A valine in a loop of the mitochondrial 10 kDa heat shock protein from Neoptera marked this site, offering the starting nanobody both a backbone hydrogen bond and a side chain to lean on. All structures and binding outcomes here were computed, with no experiment behind them.

Target sequence: MASVATKFRPLFDRVLVKRLDAVKQSKGGIMLPESASKKIREATVIAVGPGARNQDGKPVPIDVNVGDRVLLPEYGGTAIQLDDDDSYTIFKESELLAKVE

Starting nanobody, numbered sequentially rather than by an antibody scheme: QLQLVESGGGLVQAGGSMRLSCAASGSISTGLMGWHRQAPGKQRELVAAIVADVTLYDDSVKGRFTISRDNTKNTVYLQMNSLKVEDTAVYYCARSDYGFGYWDYWGQGTQVTVSS

This is the structural model for those sequences.
């Protein structure tokens, strides 16, 4: 069954991301303490909304593209499970800390 | 306007392997790329998708098919191993700028026929 994630359409300025595995986050070869490994997360942008409307009713485009790697805050976002995979999270664009590359 | 052109289809015996290619007329370094297939009398279905380093597969092809891409050649690949007769279909390359459910660009398809 290939398609629950393919039906997910973020509204407004929301962004669906998939968190990277913890091993990829420690790519420098340094073994991190368990508590330190929970502080900074990277994710791949899977879907983006059309953007919020400004006071004139015109869309304000999201400045994040599908395929971008982004840095997530330590807390926040709405975790969701898609296709038996619980690494998906919804954020507002303003909650993302940075594009990473 | 982005154009997608599939190649690599043909006739193959069950248990065999085949690699499909999808050449894009523009950059594929961003966005979602996917392979869909449509068997006779069935609806088109997503088979595999790739966005950055994330790959997703239909359960029917997991472990047998591998999607990959080469951004310098603007090309997406579908490596199909351990082919079964039920994999017979027209395979389509597609792209979305917004994510799943928003497939905006399609190729014309390439026929894959798996004989027993």
């Amino acid at each position: 069954m290939a398609s629950v994630a393919t039906k997910f359409r973020p509204l407004f300025d929301r962004v669906l991301v998939k968190r990277l595995d913890a091993v990829k986050q420690s790519k420098g070869g340094i073994m991190l303490p368990e508590s330190a490994s929970k502080k900074i997360r990277e994710a791949t942008v899977i879907a983006v909304g059309p953007g919020a409307r400004n006071q004139d009713g015109k869309p304000v485009p999201i400045d994040v593209n599908v395929g971008d790697r982004v840095l997530l805050p330590e807390y926040g976002g709405t975790a969701i499970q898609l296709d038996d995979d619980d690494s998906y999270t919804i954020f507002k664009e303003s909650e993302l800390l940075a594009k990473v590359e | 306007q982005l154009q997608l052109v599939e190649s690599g289809g043909g006739l193959v015996q069950a248990g065999g392997s085949m690699r499909l290619s999808c050449a894009a007329s523009g950059s594929i370094s961003t966005g979602l790329m996917g392979w869909h297939r449509q068997a006779p009398g069935k609806q088109r279905e997503l088979v595999a998708a790739i966005v950055a380093d994330v790959t997703l597969y239909d359960d029917s092809v997991k472990g047998r098919f591998t999607i990959s891409r080469d951004n310098t050649k603007n090309t997406v690949y579908l490596q199909m191993n351990s082919l079964k007769v039920e994999d017979t279909a027209v395979y389509y390359c597609a792209r979305s700028d917004y994510g799943f459910g928003y497939w905006d660009y399609w190729g014309q398809g390439t026929q894959v026929t798996v004989s027993s």

That valine, target Val66, bonded to Gly31 of the binder's CDR1 and lay against Val51 of CDR2. The rest of CDR2 covered the strand surface around target Thr44 and Ile46, with binder Asp53 forming salt bridges to target Lys24 and Arg69. CDR3 stretched between target Val48 and Thr6. This design was the first template, the running best on which substitutions were made.

In round 1, the model estimated that p.Ala52Ser + p.Asp58Gly + p.Asp97Gly diminished binding. Binder Ala52 had rested on target Gly67, Asp58 had bonded to the backbone of target Ala2, and Asp97 had grazed target Val66. The variant could not be placed reliably. Two new glycines may have loosened the loops, but no single substitution could be blamed.

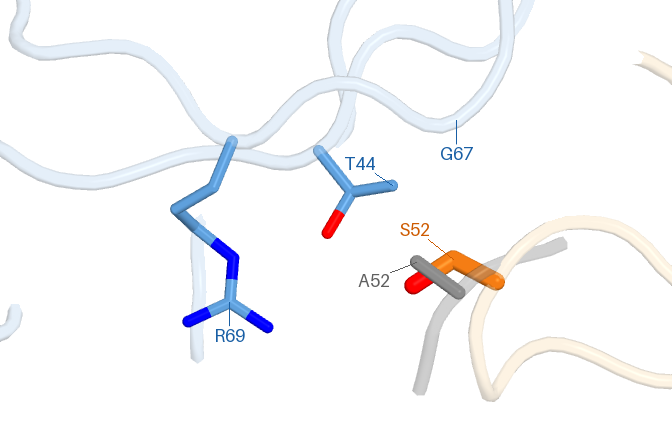
The p.Ala52Ser site, with the old side chain gray, the new one orange, and target Thr44, Gly67 and Arg69 blue. These views use one predicted model apiece and draw its polar contacts as dashes; the text goes by what most predictions agree on, which may be fewer bonds.

When p.Gly31Ala was introduced in round 2, the prediction was looser binding. Binder Gly31 had bonded backbone to backbone with target Val66, and one added methyl group left no dependable pose. Perhaps space was tight, or the loop needed backbone angles that glycine adopts most easily.

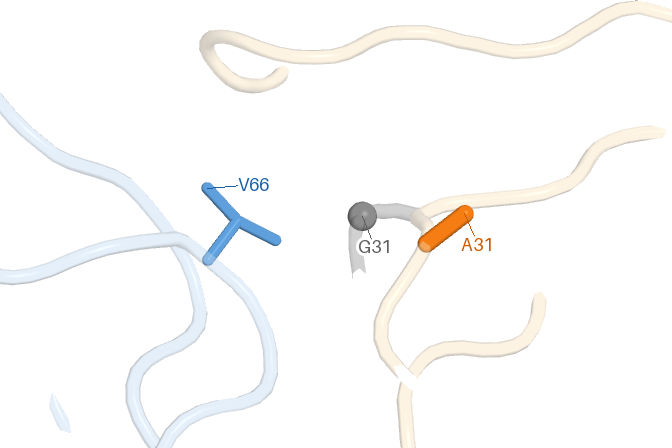
The p.Gly31Ala substitution beside target Val66.

After p.Ala52Asn + p.Asp97Tyr + p.Gly101Gln in round 3, the predicted interaction was about as strong as before. Binder Asn52 only skimmed target Gly67 and its surroundings, and Tyr97 found no lasting partner. Gln101 traded glycine's backbone bond with target Thr6 for packing and a hydrogen bond on target Arg9. The binder's Gly31 bond was among the losses elsewhere, so gains and losses may have cancelled. The template stayed.

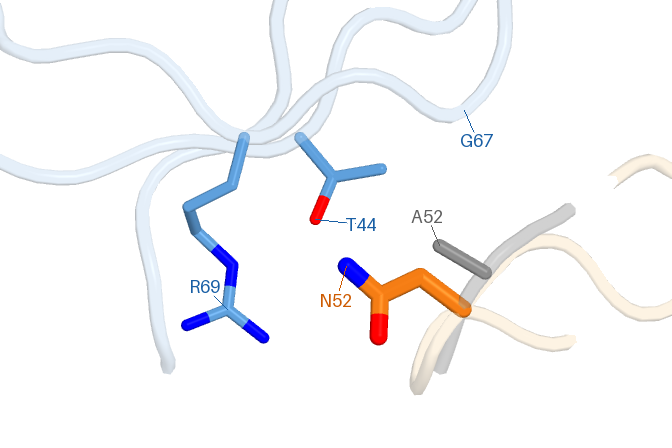
The p.Ala52Asn substitution near target Thr44, Gly67 and Arg69.

For round 4's p.Gly99Met + p.Tyr102Ala variant, computed binding strength shrank. Binder Gly99 had sat just within reach of target Ile46, Ala47 and Val66, while Tyr102 had lain against target Arg9. No convincing complex emerged, which could reflect crowding by methionine, loss of the ring, or both.

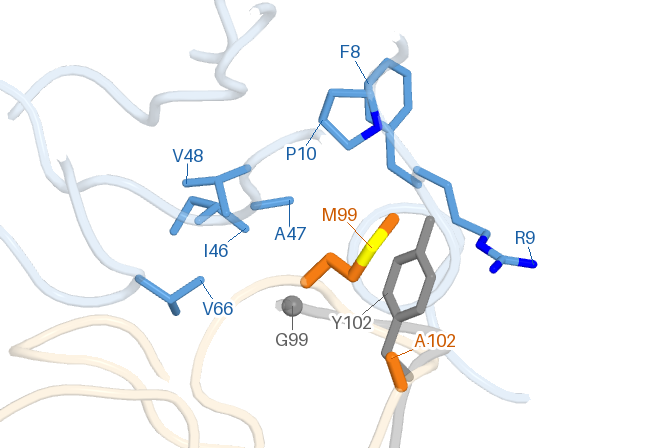
The p.Gly99Met + p.Tyr102Ala pair with target Arg9, Ile46, Ala47 and Val66.

With p.Gly31Phe in round 5, the modelled complex seemed more loosely bound. No trustworthy pose remained to show the bond to target Val66. Where even alanine had fared poorly, a phenyl ring was presumably hard to accommodate.

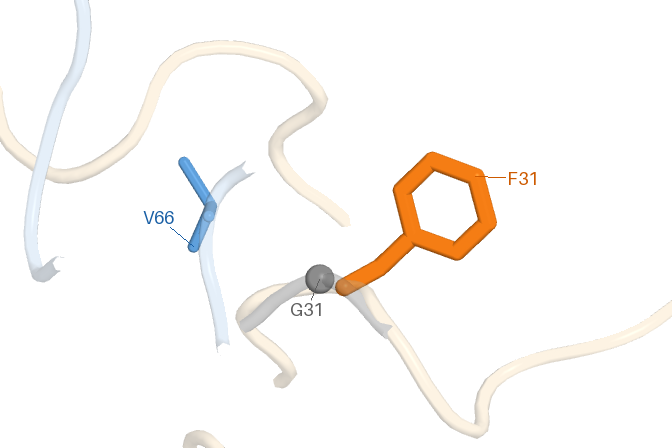
The p.Gly31Phe substitution next to target Val66.

In round 6, p.Thr30Val + p.Gly99Leu was estimated to weaken binding. Both original binder residues had brushed target Val66, and their greasier replacements gave no settled arrangement. Bulk at position 99 was again a suspect, though again it came with another change.

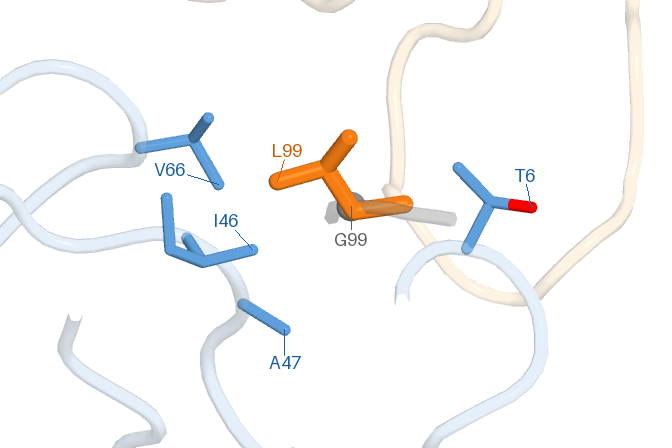
The p.Gly99Leu substitution among target Thr6, Ile46, Ala47 and Val66.

Introducing p.Leu56Glu in round 7 left predicted binding steady. Binder Leu56 had hardly reached target Tyr88, whereas glutamate hydrogen-bonded to it. The carboxylate also approached target Asp85, and that repulsion may have offset the gain. Elsewhere, binder Val51 picked up target Ile46, but Asp53 lost its bond to target Thr44 and Phe100 came off target Thr6. The substitution was not kept.

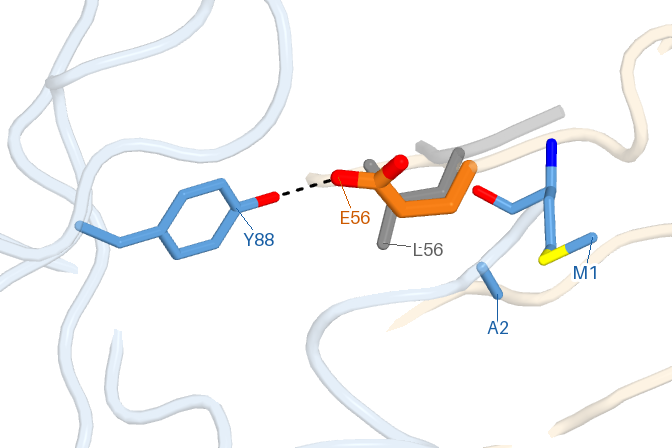
The p.Leu56Glu substitution with target Met1, Ala2 and Tyr88.

Owing to p.Gly31Asn in round 8, the computed interaction was undermined. Asparagine can often mimic glycine's backbone angles, yet it too left the binder without a credible pose. That suggested a shortage of room beside target Val66.

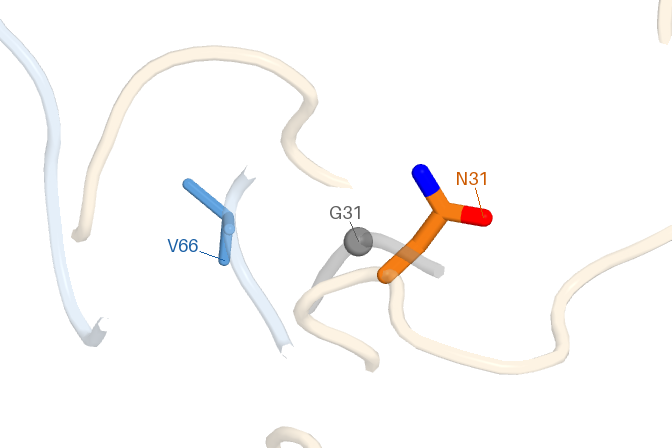
The p.Gly31Asn variant laid onto the template's pose, beside target Val66.

For the p.Tyr98Val + p.Tyr102Gln variant of round 9, predicted binding strength persisted. Binder Val98 retained the backbone bond to target Val48 and added packing there, as one might expect when a bond needs no particular side chain. Gln102 let go of target Arg9, and the binder also lost Ala52's packing and Gly101's backbone bond. The template was unchanged.

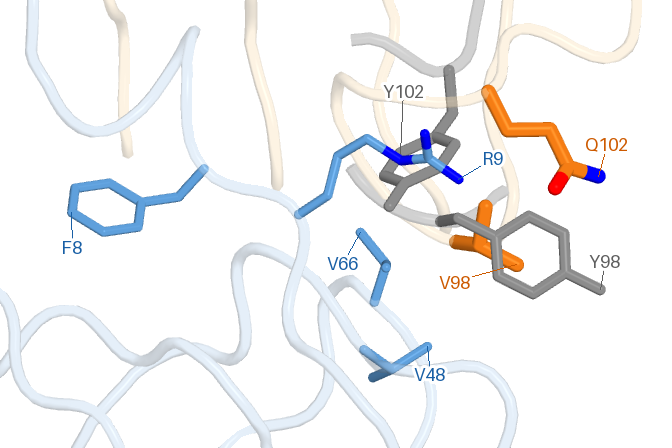
The p.Tyr98Val + p.Tyr102Gln pair with target Phe8, Arg9, Val48 and Val66.

With p.Thr30Phe + p.Val54Tyr + p.Tyr98Ile in round 10, the complex seemed less tightly bound in the model. Binder Val54 had nestled against target Lys18, Thr44 and Ile46, a spot that tyrosine might overfill. With three changes and an uncertain pose, that remained a guess.

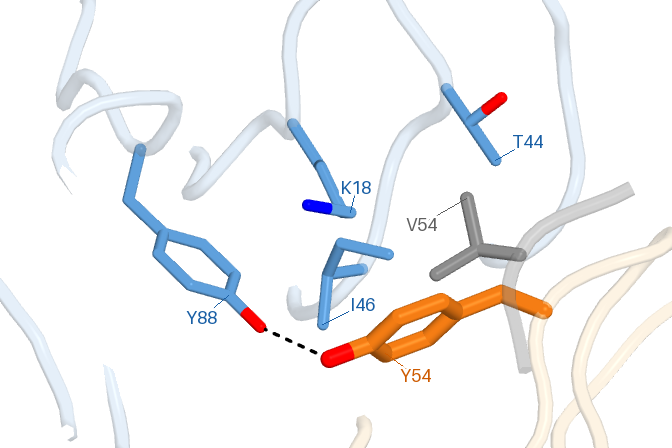
The p.Val54Tyr substitution among target Lys18, Thr44, Ile46 and Tyr88.

In round 11, the model estimated that p.Tyr98Arg + p.Gly99Glu + p.Gly101Phe reduced binding. This stretch of CDR3 had made backbone bonds to target Val48 and Thr6, and now the binder could not be positioned with any assurance. A charge at position 99, near the target's nonpolar Ile46 and Val66, was one plausible cause.

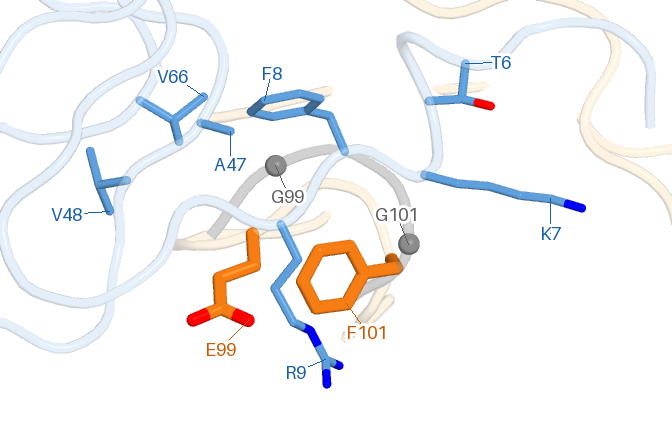
The p.Gly99Glu + p.Gly101Phe pair with target Thr6, Arg9, Ala47, Val48 and Val66.

When round 12 brought in p.Gly31Asn + p.Asp58Ala + p.Phe100Ser, looser binding was predicted. The binder gave up the carboxylate that had bonded to target Ala2 and the ring that had covered target Ala5, Thr6 and Ile46. No clear pose survived, but Asn31 alone had already had that effect, so little could be learned about its companions.

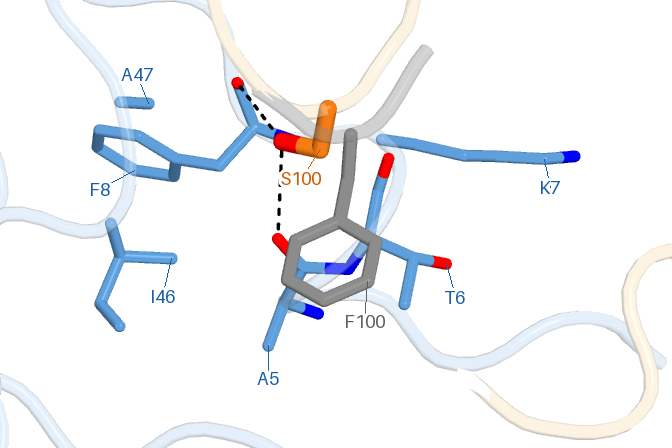
The p.Phe100Ser substitution near target Ala5, Thr6 and Ile46.

Through p.Gly31Asn + p.Val51Tyr in round 13, the modelled interaction was weakened. Both binder positions had engaged target Val66, one by backbone bonding and one by packing. The variant's placement was unreliable, and tyrosine evidently did not rescue Asn31.

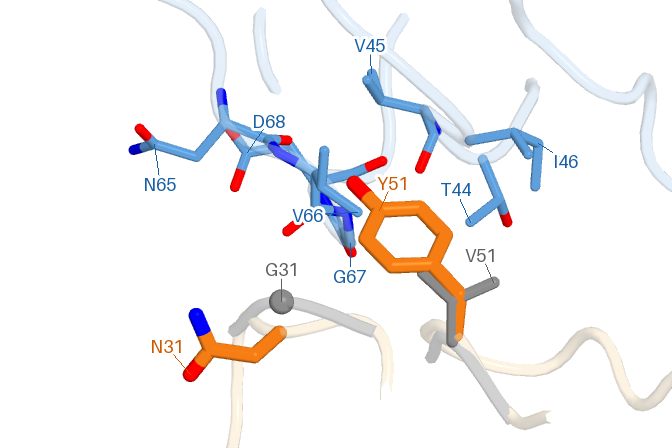
The p.Gly31Asn + p.Val51Tyr variant laid onto the template's pose, with target Thr44, Ile46, Val66 and Gly67.

For round 14's p.Leu56Tyr + p.Tyr102Trp variant, computed binding strength held about level. Binder Tyr56 reached further than leucine, lying against target Ala5 and Thr6 and bonding to Tyr88, while Trp102 took over the packing on target Arg9. Lost bonds from binder Asp53 and Gly101 may have balanced those gains. Neither substitution was carried forward.

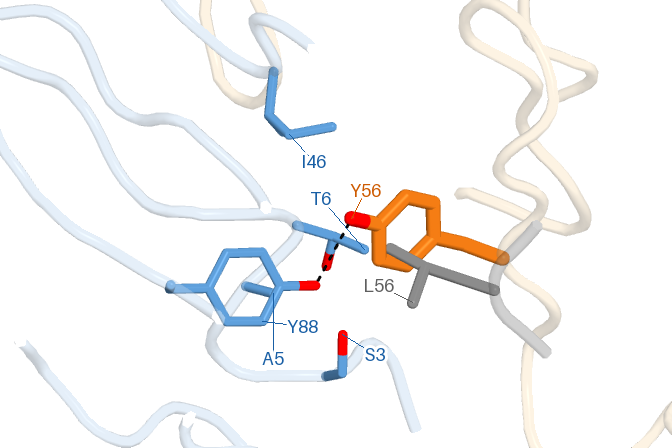
The p.Leu56Tyr substitution with target Ser3, Ala5, Thr6, Ile46 and Tyr88.

With p.Leu56Phe + p.Gly101Tyr in round 15, the modelled complex seemed more tightly bound. Binder Phe56 settled on target Thr6 and Ile46, covering nonpolar surface that leucine had missed. Tyr101 gave up glycine's backbone bond to target Thr6, but lay along target Arg9 and Pro10 and bonded to the backbone of Val48. Together the rings apparently outweighed contacts lost by binder Asp53, Phe100 and Tyr102, although their shares could not be separated. This variant became the template.

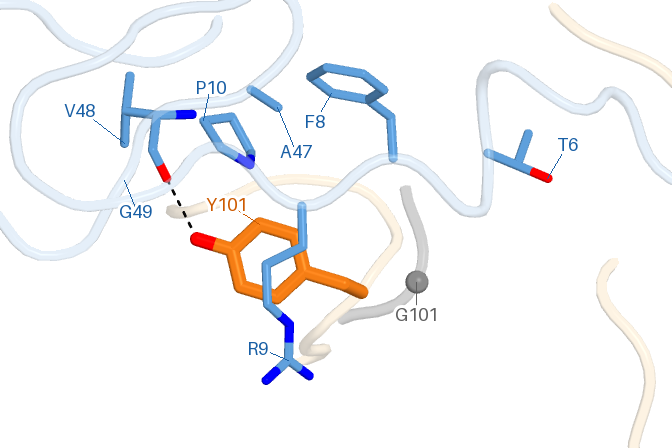
The p.Gly101Tyr substitution with target Thr6, Arg9, Pro10 and Val48.

In round 16, the model estimated that p.Asp53His + p.Phe100Gly + p.Tyr101Ser greatly boosted binding. Binder Asp53 had by then only a glancing contact with target Thr44, and histidine made no stable one. Gly100 replaced phenylalanine's packing on target Thr6 with a bond between backbones, while Ser101 merely brushed target Thr6, Lys7 and Arg9. Elsewhere, binder Phe56 spread onto target Ser3 and Ala5, and binder Thr30 met target Asn65. Shedding two rings may have let the binder seat more closely, though the contacts did not fully explain so large a gain. All three substitutions entered the template.

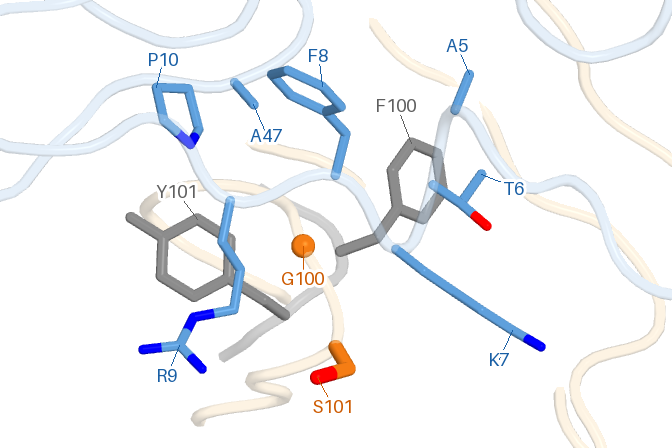
The p.Phe100Gly + p.Tyr101Ser pair with target Ala5, Thr6, Lys7, Arg9 and Pro10.

Introducing p.Tyr98Arg in round 17 gave tighter predicted binding. Binder Arg98 preserved tyrosine's backbone bond and packing at target Val48 and extended onto Pro50. No salt bridge appeared, so its long aliphatic stem may have mattered more than its charge. Binder Asp59 also gained a backbone bond with target Met1. The substitution was kept, and its success here suggested that its companions, or the earlier loop context, lay behind the result of round 11.

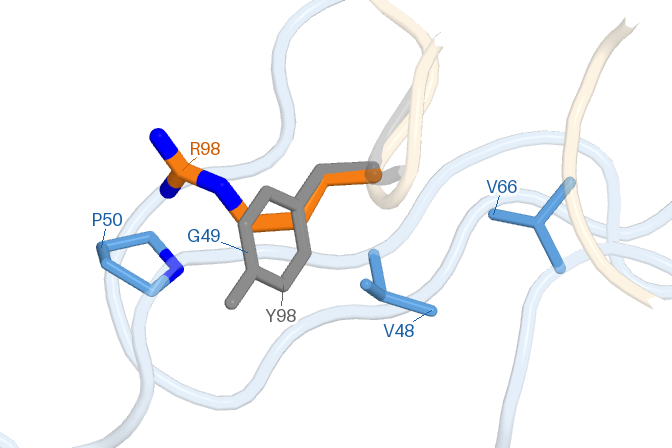
The p.Tyr98Arg substitution beside target Val48, Gly49, Pro50 and Val66.

The best design overall carried p.Asp53His + p.Leu56Phe + p.Tyr98Arg + p.Phe100Gly + p.Gly101Ser. It was predicted to bind far better than the start, and its interface was modelled with confidence.

Final sequence: QLQLVESGGGLVQAGGSMRLSCAASGSISTGLMGWHRQAPGKQRELVAAIVAHVTFYDDSVKGRFTISRDNTKNTVYLQMNSLKVEDTAVYYCARSDRGGSYWDYWGQGTQVTVSS

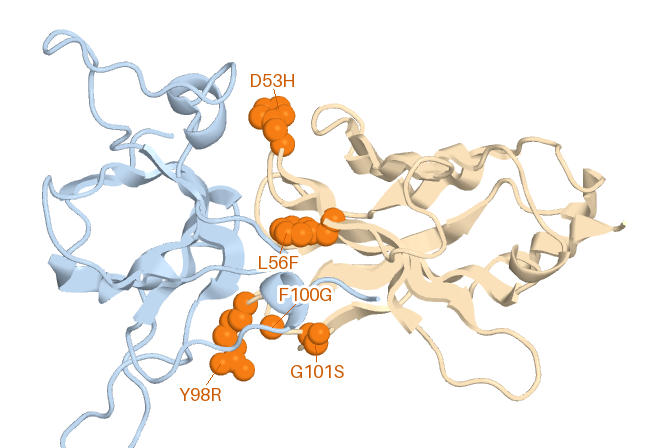
The whole final complex, with the target pale blue, the binder pale orange, and side chains that differ from the start as orange spheres.

The predictions favored a binder that brought its backbone close to the target's: Gly31 to target Val66, Arg98 to target Val48, and both Gly100 and Ser101, in the final model, to target Thr6. Small residues at binder positions 100 and 101 did best, judged as a pair alongside His53, while position 98 benefited from a long side chain reaching target Pro50.

Around those bonds, the favored design kept compact Val51 on target Val66 and Val54 on target Lys18, Thr44 and Ile46. A nonpolar ring at binder position 56 spanned the target's N-terminal segment and Ile46. Binder Asp58 and Asp59 held the target's first two residues, and Tyr102 lay on target Arg9. The starting salt bridges appeared dispensable.

The predictions argued most clearly against replacing binder Gly31, where every side chain tried did worse. More tentatively, since they were only tested alongside other changes, larger residues at binder positions 99 and 54 looked best avoided. An acid at position 56, close to target Asp85, brought no predicted benefit.